Interviewer: The target is Mini-ribonuclease 3 from Gemella, possibly just one domain of it: MEKAITFKFTEKNFDNPKQMQALTLAYIGDSIYDIISREYIMKHHLGKINDLHHTVSTIVSARAQARFMMYLLEENFLTEEEKKIYNRAKNQKNNSKAKNSSIMEYKLATGLEAVFGYLYLEKNFERLEEMFNHIIKFYEKKQ

The starting design is a nanobody: DVQLQASGGGSVQAGGSLRLSCVASQNISSFLSIGWYRQVPGSQRERVALIIDDAPLYAGSVEGRFTISRDNAKNSIYLQMNNLKPEDSAVYYCRAIDLNEYWGQGTQVTVSS

In silico complex, binder last:
């Protein structure tokens, strides 16, 4: 079951995700987080496709990701290594337009995605699931 | 620069109630997070109650006894503290986060046995 789906381009392991650039980790993390979120929604919300799109945006939007990252930080839920990944992603050089609240949301969201990308590339699926489940506890209390 | 003005602290006996208020100098709906922390001397500040994305988040020790609320028209948040216990004695701080982190001045809550 660990390799139920195998693609030739996914058969290669990455040597050292810890040292990968933070935005590269966020690049893959965006997709991993999105897939996990959509699967969760499909399992817990039966409805029309438009309802699924709206529901997914409450979990995958930059605003939602930023709020979830703040929750994880307030719960002191991240390991020290995960905090390092988050901080590198959050502090990546952006353009000089970082003067509005949407930039802070972007930085927090990018940090969350980098942590998810890191855990995915490390093949630490147990921790990945644990982190997503913790986020969902907060999300479900809001509902 | 954001100003946070906390009030409502005081002394009460165990089982009593207090209501803390925090008034912000700007629209509180613009903050990513806003709420209350408390600190006992010699310890780190700990979360009491805060609002993230319109959802309240409570410390386990206060859940069911404390209620955080928000009044956007008055740029204010409140902490209704019921059934107070001596272990709730602390300095309570209002905090808000947008691009920066802002702290109000503390207000002392003292609960006597």
């Amino acid at each position: 079951m660990e390799k139920a789906i195998t693609f030739k381009f996914t058969e290669k392991n990455f040597d050292n995700p810890k040292q990968m650039q933070a935005l590269t980790l966020a690049y893959i993390g965006d997709s991993i987080y999105d897939i996990i979120s959509r699967e969760y929604i499909m399992k817990h919300h039966l409805g029309k496709i438009n309802d699924l799109h709206h529901t997914v945006s409450t979990i995958v939007s930059a605003r939602a990701q930023a709020r979830f990252m703040m929750y994880l930080l307030e719960e002191n839920f991240l390991t020290e290594e995960e905090k390092k990944i988050y901080n590198r992603a959050k502090n990546q050089k952006n353009n000089s337009k970082a003067k509005n609240s949407s930039i802070m949301e972007y930085k927090l969201a990018t940090g969350l995605e980098a942590v998810f990308g890191y855990l995915y590339l490390e093949k630490n699926f147990e921790r990945l699931e644990e982190m997503f489940n913790h986020i969902i506890k907060f999300y479900e209390k809001k509902q | 620069d954001v100003q946070l003005q906390a009030s409502g602290g005081g002394s009460v006996q165990a089982g009593g109630s207090l209501r803390l208020s925090c008034v912000a100098s700007q629209n509180i709906s613009s903050f990513l997070s806003i709420g209350w922390y408390r600190q006992v001397p010699g310890s780190q500040r700990e979360r009491v109650a805060l609002i993230i994305d319109d959802a309240p988040l409570y410390a386990g020790s206060v859940e069911g006894r404390f209620t955080i609320s928000r009044d956007n028209a008055k740029n204010s948040i409140y902490l209704q503290m019921n059934n107070l216990k001596p272990e709730d004695s602390a300095v309570y701080y209002c905090r808000a986060i947008d691009l920066n982190e802002y702290w109000g001045q503390g207000t002392q809550v003292t609960v006597s046995s």

With residues numbered sequentially along each chain, how does it sit?

Designer: Every pose and binding outcome here is computed, and none is measured. The nanobody lies against a largely helical surface. Its L32, I52, L57, I97 and L99 cover a patch that includes the target's M70, Y71, M104 and F138. Binder R95 and R47 pair with target E74 and E75, and binder D53 with target R63 and K142.

Interviewer: Binder S30, in CDR1, has no steady contact. Does S30→D improve, impair or maintain binding?

Designer: It likely improves it, and this becomes the working design. D30 forms a salt bridge with target K99, and CDR3 gains contacts nearby. The added charge pairing may explain the gain.

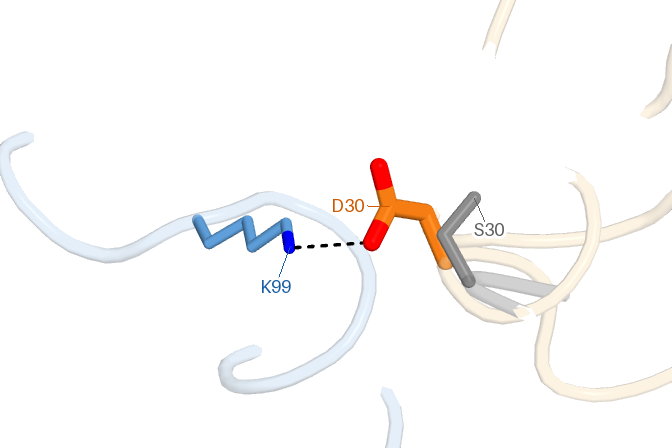
S30→D and target K99, with the old side chain gray, the new one orange and target residues blue. Here and below, any dashes link polar atoms that lie close in one sampled model; only those that persist from model to model count as bonds in the text.

Interviewer: S33 in CDR1 rests on target M70, and L99 in CDR3 on target N100, I103, M104 and K107. Does S33→M/L99→S weaken or strengthen the grip?

Designer: Neither, as the predicted grip is essentially unchanged. M33 still meets M70, S99 only grazes M104, and D30 loses its bridge. The mutations could offset each other, or both be tolerated.

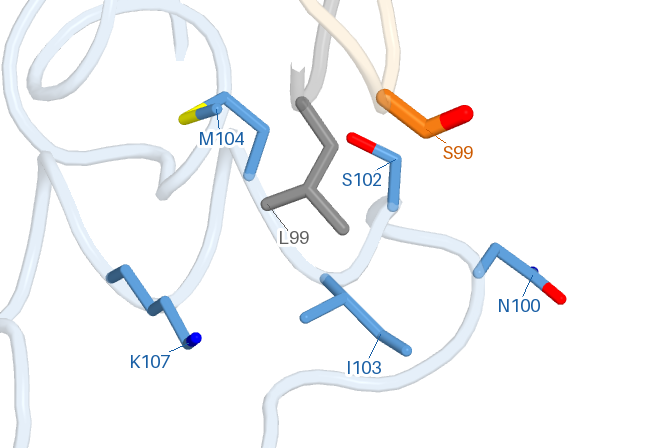
L99→S with target N100, S102, I103, M104 and K107.

Interviewer: L57 in CDR2 leans on target Y71. How does L57→F compare with the working design?

Designer: Its predicted affinity falls short. The ring moves to target F138 and K141, while D30's bridge and some CDR3 contacts vanish. The larger side chain may shift the whole binder.

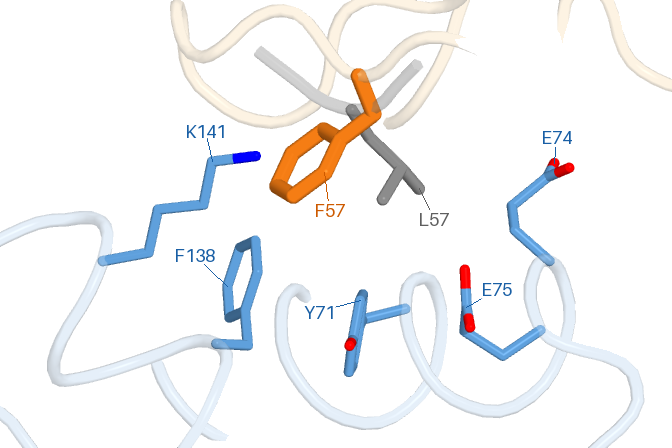
L57→F with target Y71, E74, E75, F138 and K141.

Interviewer: I97 in CDR3 now just brushes target M70. Any benefit from I97→V?

Designer: No predicted benefit, and no harm. Valine settles against M70 with nothing else changing, so isoleucine's extra carbon seems dispensable.

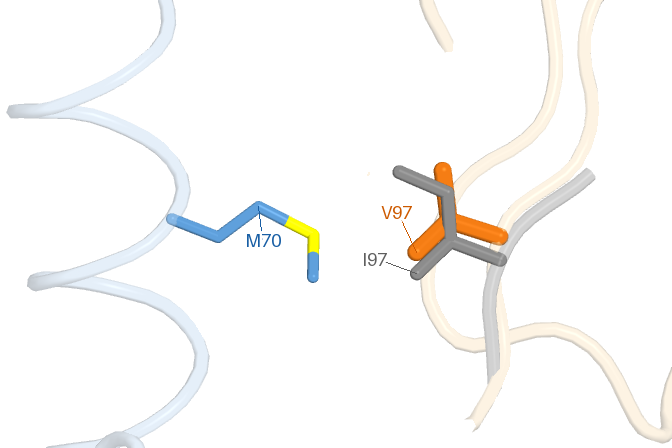
I97→V with target M70.

Interviewer: Can I order I97→A, at that same light contact, without worrying about losing binding?

Designer: Yes, binding is predicted to improve, and we carry it forward. A97 itself only skims target M70 and E74, but binder S33 gains a hydrogen bond to E74, and I52 now meets Y71 and E74. Removing the branched side chain may let these neighbors seat better, even though D30's bridge goes.

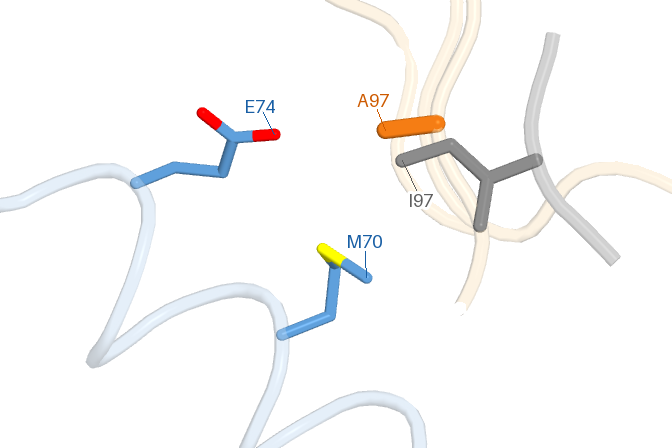
I97→A with target M70 and E74.

Interviewer: L32 in CDR1 lies across target M70, M104 and L108. How would binding shift with L32→A?

Designer: It is expected to weaken. Alanine touches R67 and M70 but cannot reach M104 or L108. The S33 hydrogen bond and D53's bridge to target R67 also disappear. Leucine's bulk probably fills this hydrophobic patch and steadies its neighbors.

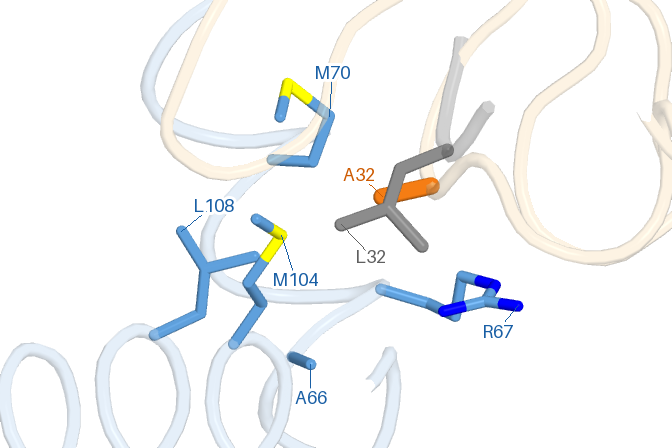
L32→A with target A66, R67, M70, M104 and L108.

Interviewer: D30 now has only a glancing contact with target M104. What is your estimate for D30→T?

Designer: It likely maintains binding, so D30 stays. Threonine makes the same faint contact. With the bridge already gone, the charge seems to matter little.

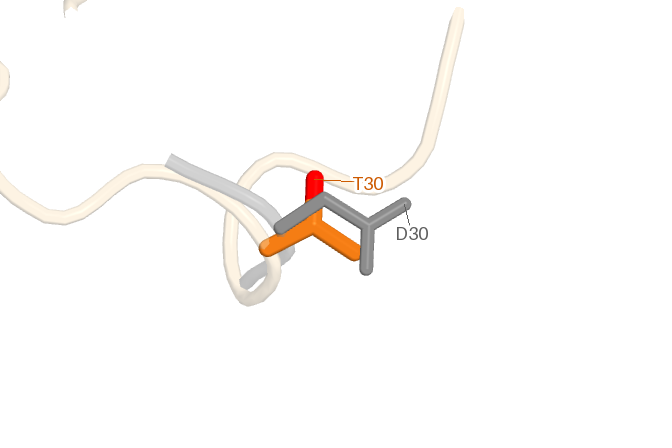
D30→T, with no target residue near enough to draw.

Interviewer: S33 touches target M70 and E74 and hydrogen-bonds to the latter. Does S33→N loosen or tighten the hold?

Designer: It loosens it greatly in the prediction. Asparagine keeps the hydrogen bond, but both it and binder I52 stop packing against E74. Methionine was tolerated in an earlier double mutant, so size alone is a poor explanation. Serine may specifically suit the fit that came with A97.

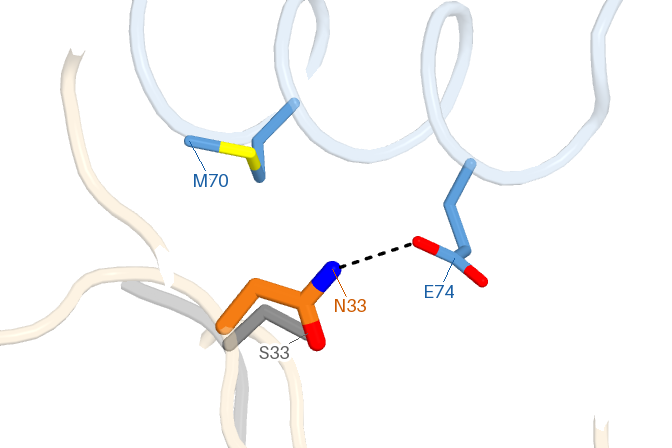
S33→N with target M70 and E74.

Interviewer: L99 now rests on target M104, K107 and L108. How does L99→A compare in affinity?

Designer: It is predicted to match the working design closely, and we keep leucine. Alanine gives up L108 but retains the other two, and its backbone hydrogen-bonds to target K90. A large side chain seems optional here.

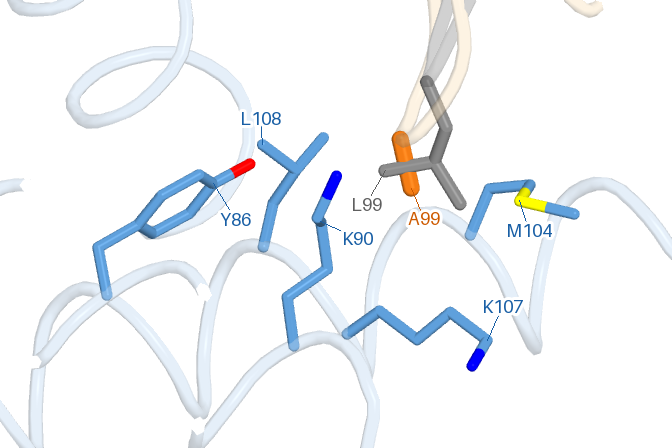
L99→A with target Y86, K90, M104, K107 and L108.

Interviewer: Take those two positions together, S33 on target M70 and E74, and L99 on M104, K107 and L108. Any benefit from S33→G/L99→Q?

Designer: None, it is a major predicted liability. No reliable pose emerges, so there are no contacts to read. Glycine removes the hydroxyl that bonds to E74, a plausible cause, but glutamine could contribute too.

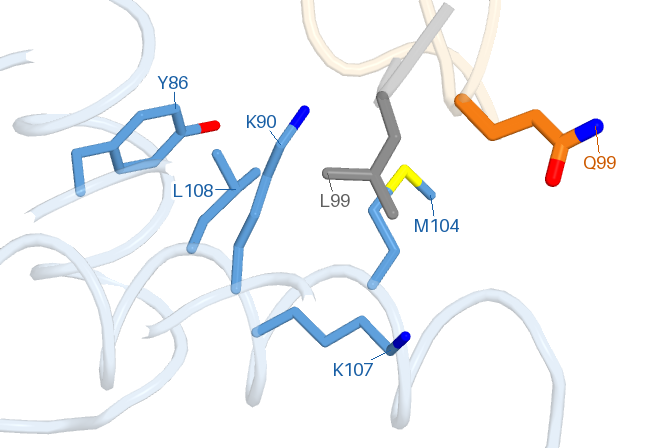
L99→Q laid onto the earlier design's pose, with target Y86, K90, M104, K107 and L108.

Interviewer: R95 in CDR3 forms a salt bridge with target E74. Is R95→D safe to order?

Designer: No, predicted binding drops sharply, and the binder cannot be placed with confidence. Aspartate would remove the bridge and set one negative charge near another, probably causing repulsion.

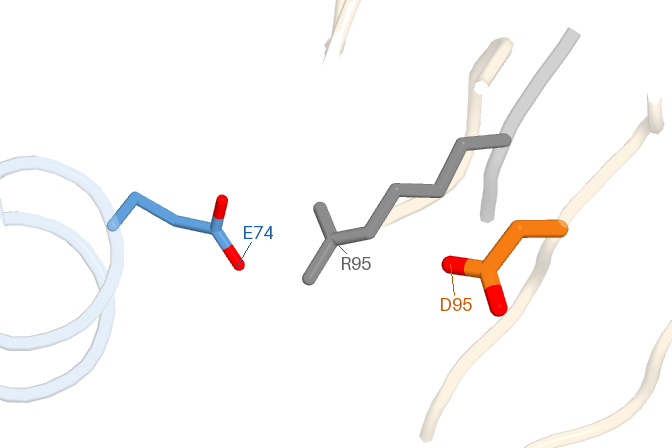
R95→D with target E74.

Interviewer: L57 now contacts target Y71 and F138, and D98 in CDR3 contacts target M104. How would binding shift with L57→F/D98→G?

Designer: It is expected to strengthen, making this the working design. F57 meets both aromatic residues, while G98 lightly touches M70 and M104. Binder L32 adds target A66, and R47 bonds to E74's backbone, though framework Y37 loses its bond to E74. Glycine may relax the loop and let the ring fit. But L57→F alone was tested only before I97→A, and D98→G never alone, so neither earns separate credit.

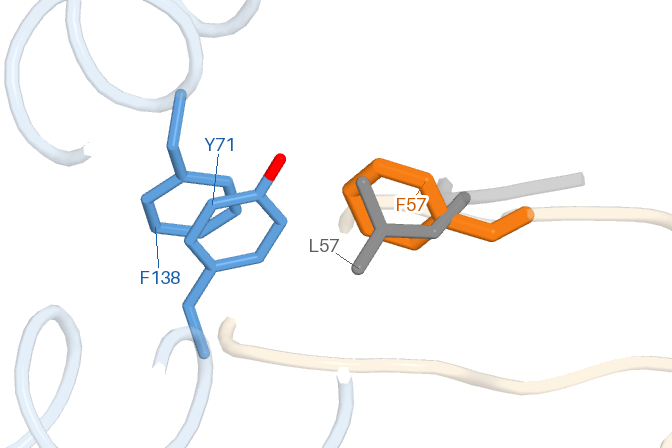
L57→F with target Y71 and F138.

Interviewer: D53 in CDR2 forms salt bridges with target R67 and K142, plus a backbone hydrogen bond to K142. Does D53→Q improve, impair or maintain binding?

Designer: It likely impairs it. Glutamine hydrogen-bonds to R67 and the backbone of target R63, but abandons K142, and F57 slips off Y71. Neutral hydrogen bonds apparently cannot replace an acid between two positive charges.

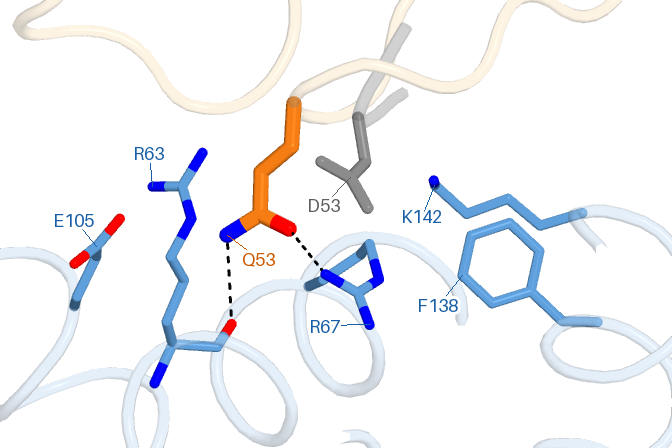
D53→Q with target R63, R67, E105, F138 and K142.

Interviewer: S33 touches target M70, and both it and R95 bond to E74. What does S33→T/R95→H do to the grip?

Designer: It weakens the predicted grip considerably. T33 loses M70 and the hydrogen bond, while H95 offers a hydrogen bond in place of the salt bridge. Y37 regains E74, but I52 loses it. Either mutation could be responsible, since both disturb the arrangement around that glutamate.

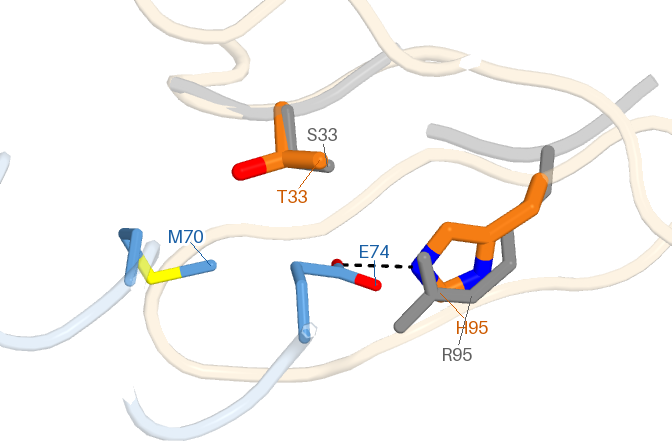
S33→T/R95→H with target M70 and E74.

Interviewer: With S33 still against target M70 and bonded to E74, how does S33→K compare?

Designer: Its predicted affinity falls far short, with no trustworthy pose. Lysine could in principle pair with E74, but it may fit poorly there, or be repelled by the binder's own R95.

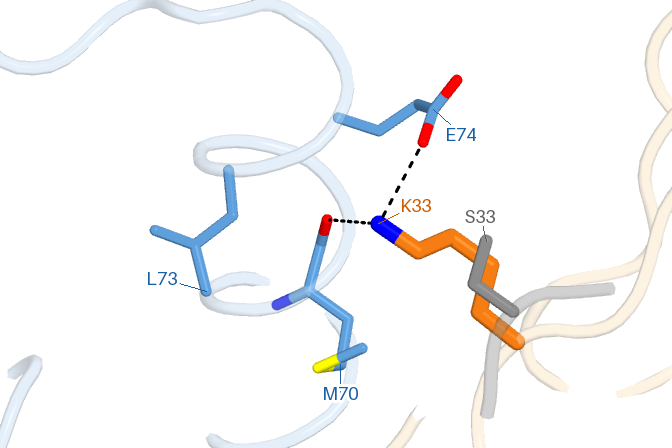
S33→K with target M70, L73 and E74.

Interviewer: Which design is best overall?

Designer: The one carrying S30→D/L57→F/I97→A/D98→G. It is predicted to bind far better than the start, with moderate confidence in its interface.

Its sequence is: DVQLQASGGGSVQAGGSLRLSCVASQNISDFLSIGWYRQVPGSQRERVALIIDDAPFYAGSVEGRFTISRDNAKNSIYLQMNNLKPEDSAVYYCRAAGLNEYWGQGTQVTVSS

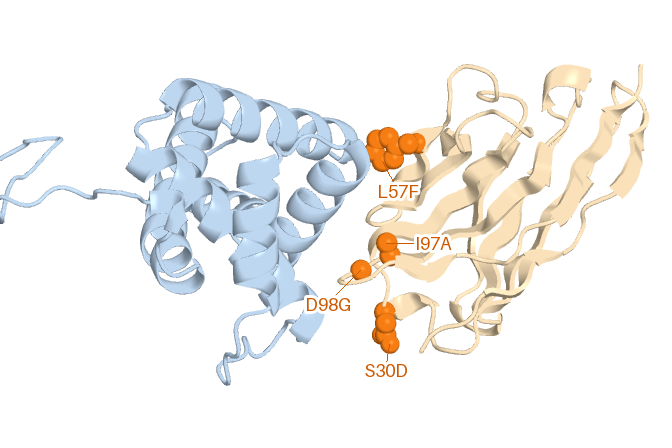
The final complex, with the target pale blue, the binder pale orange and side chains that differ from the start as orange spheres.

Interviewer: What does this target want from a binder?

Designer: The predictions favor surrounding target E74 with serine at binder position 33 and arginine at 95, while R47 pairs with target E75. They favor an acid at 53, between target R67 and K142. Hydrophobic side chains complete the interface, with L32 on target M70 and M104, L50 on E74, and I52 and F57 on Y71 and F138. Alanine suits 97, and F57 is favored only alongside A97 and G98. Positions 30 and 99 appear more forgiving. The predictions argue against shrinking L32 to alanine, neutralizing D53, reversing R95's charge, or replacing S33 once it bonds to E74.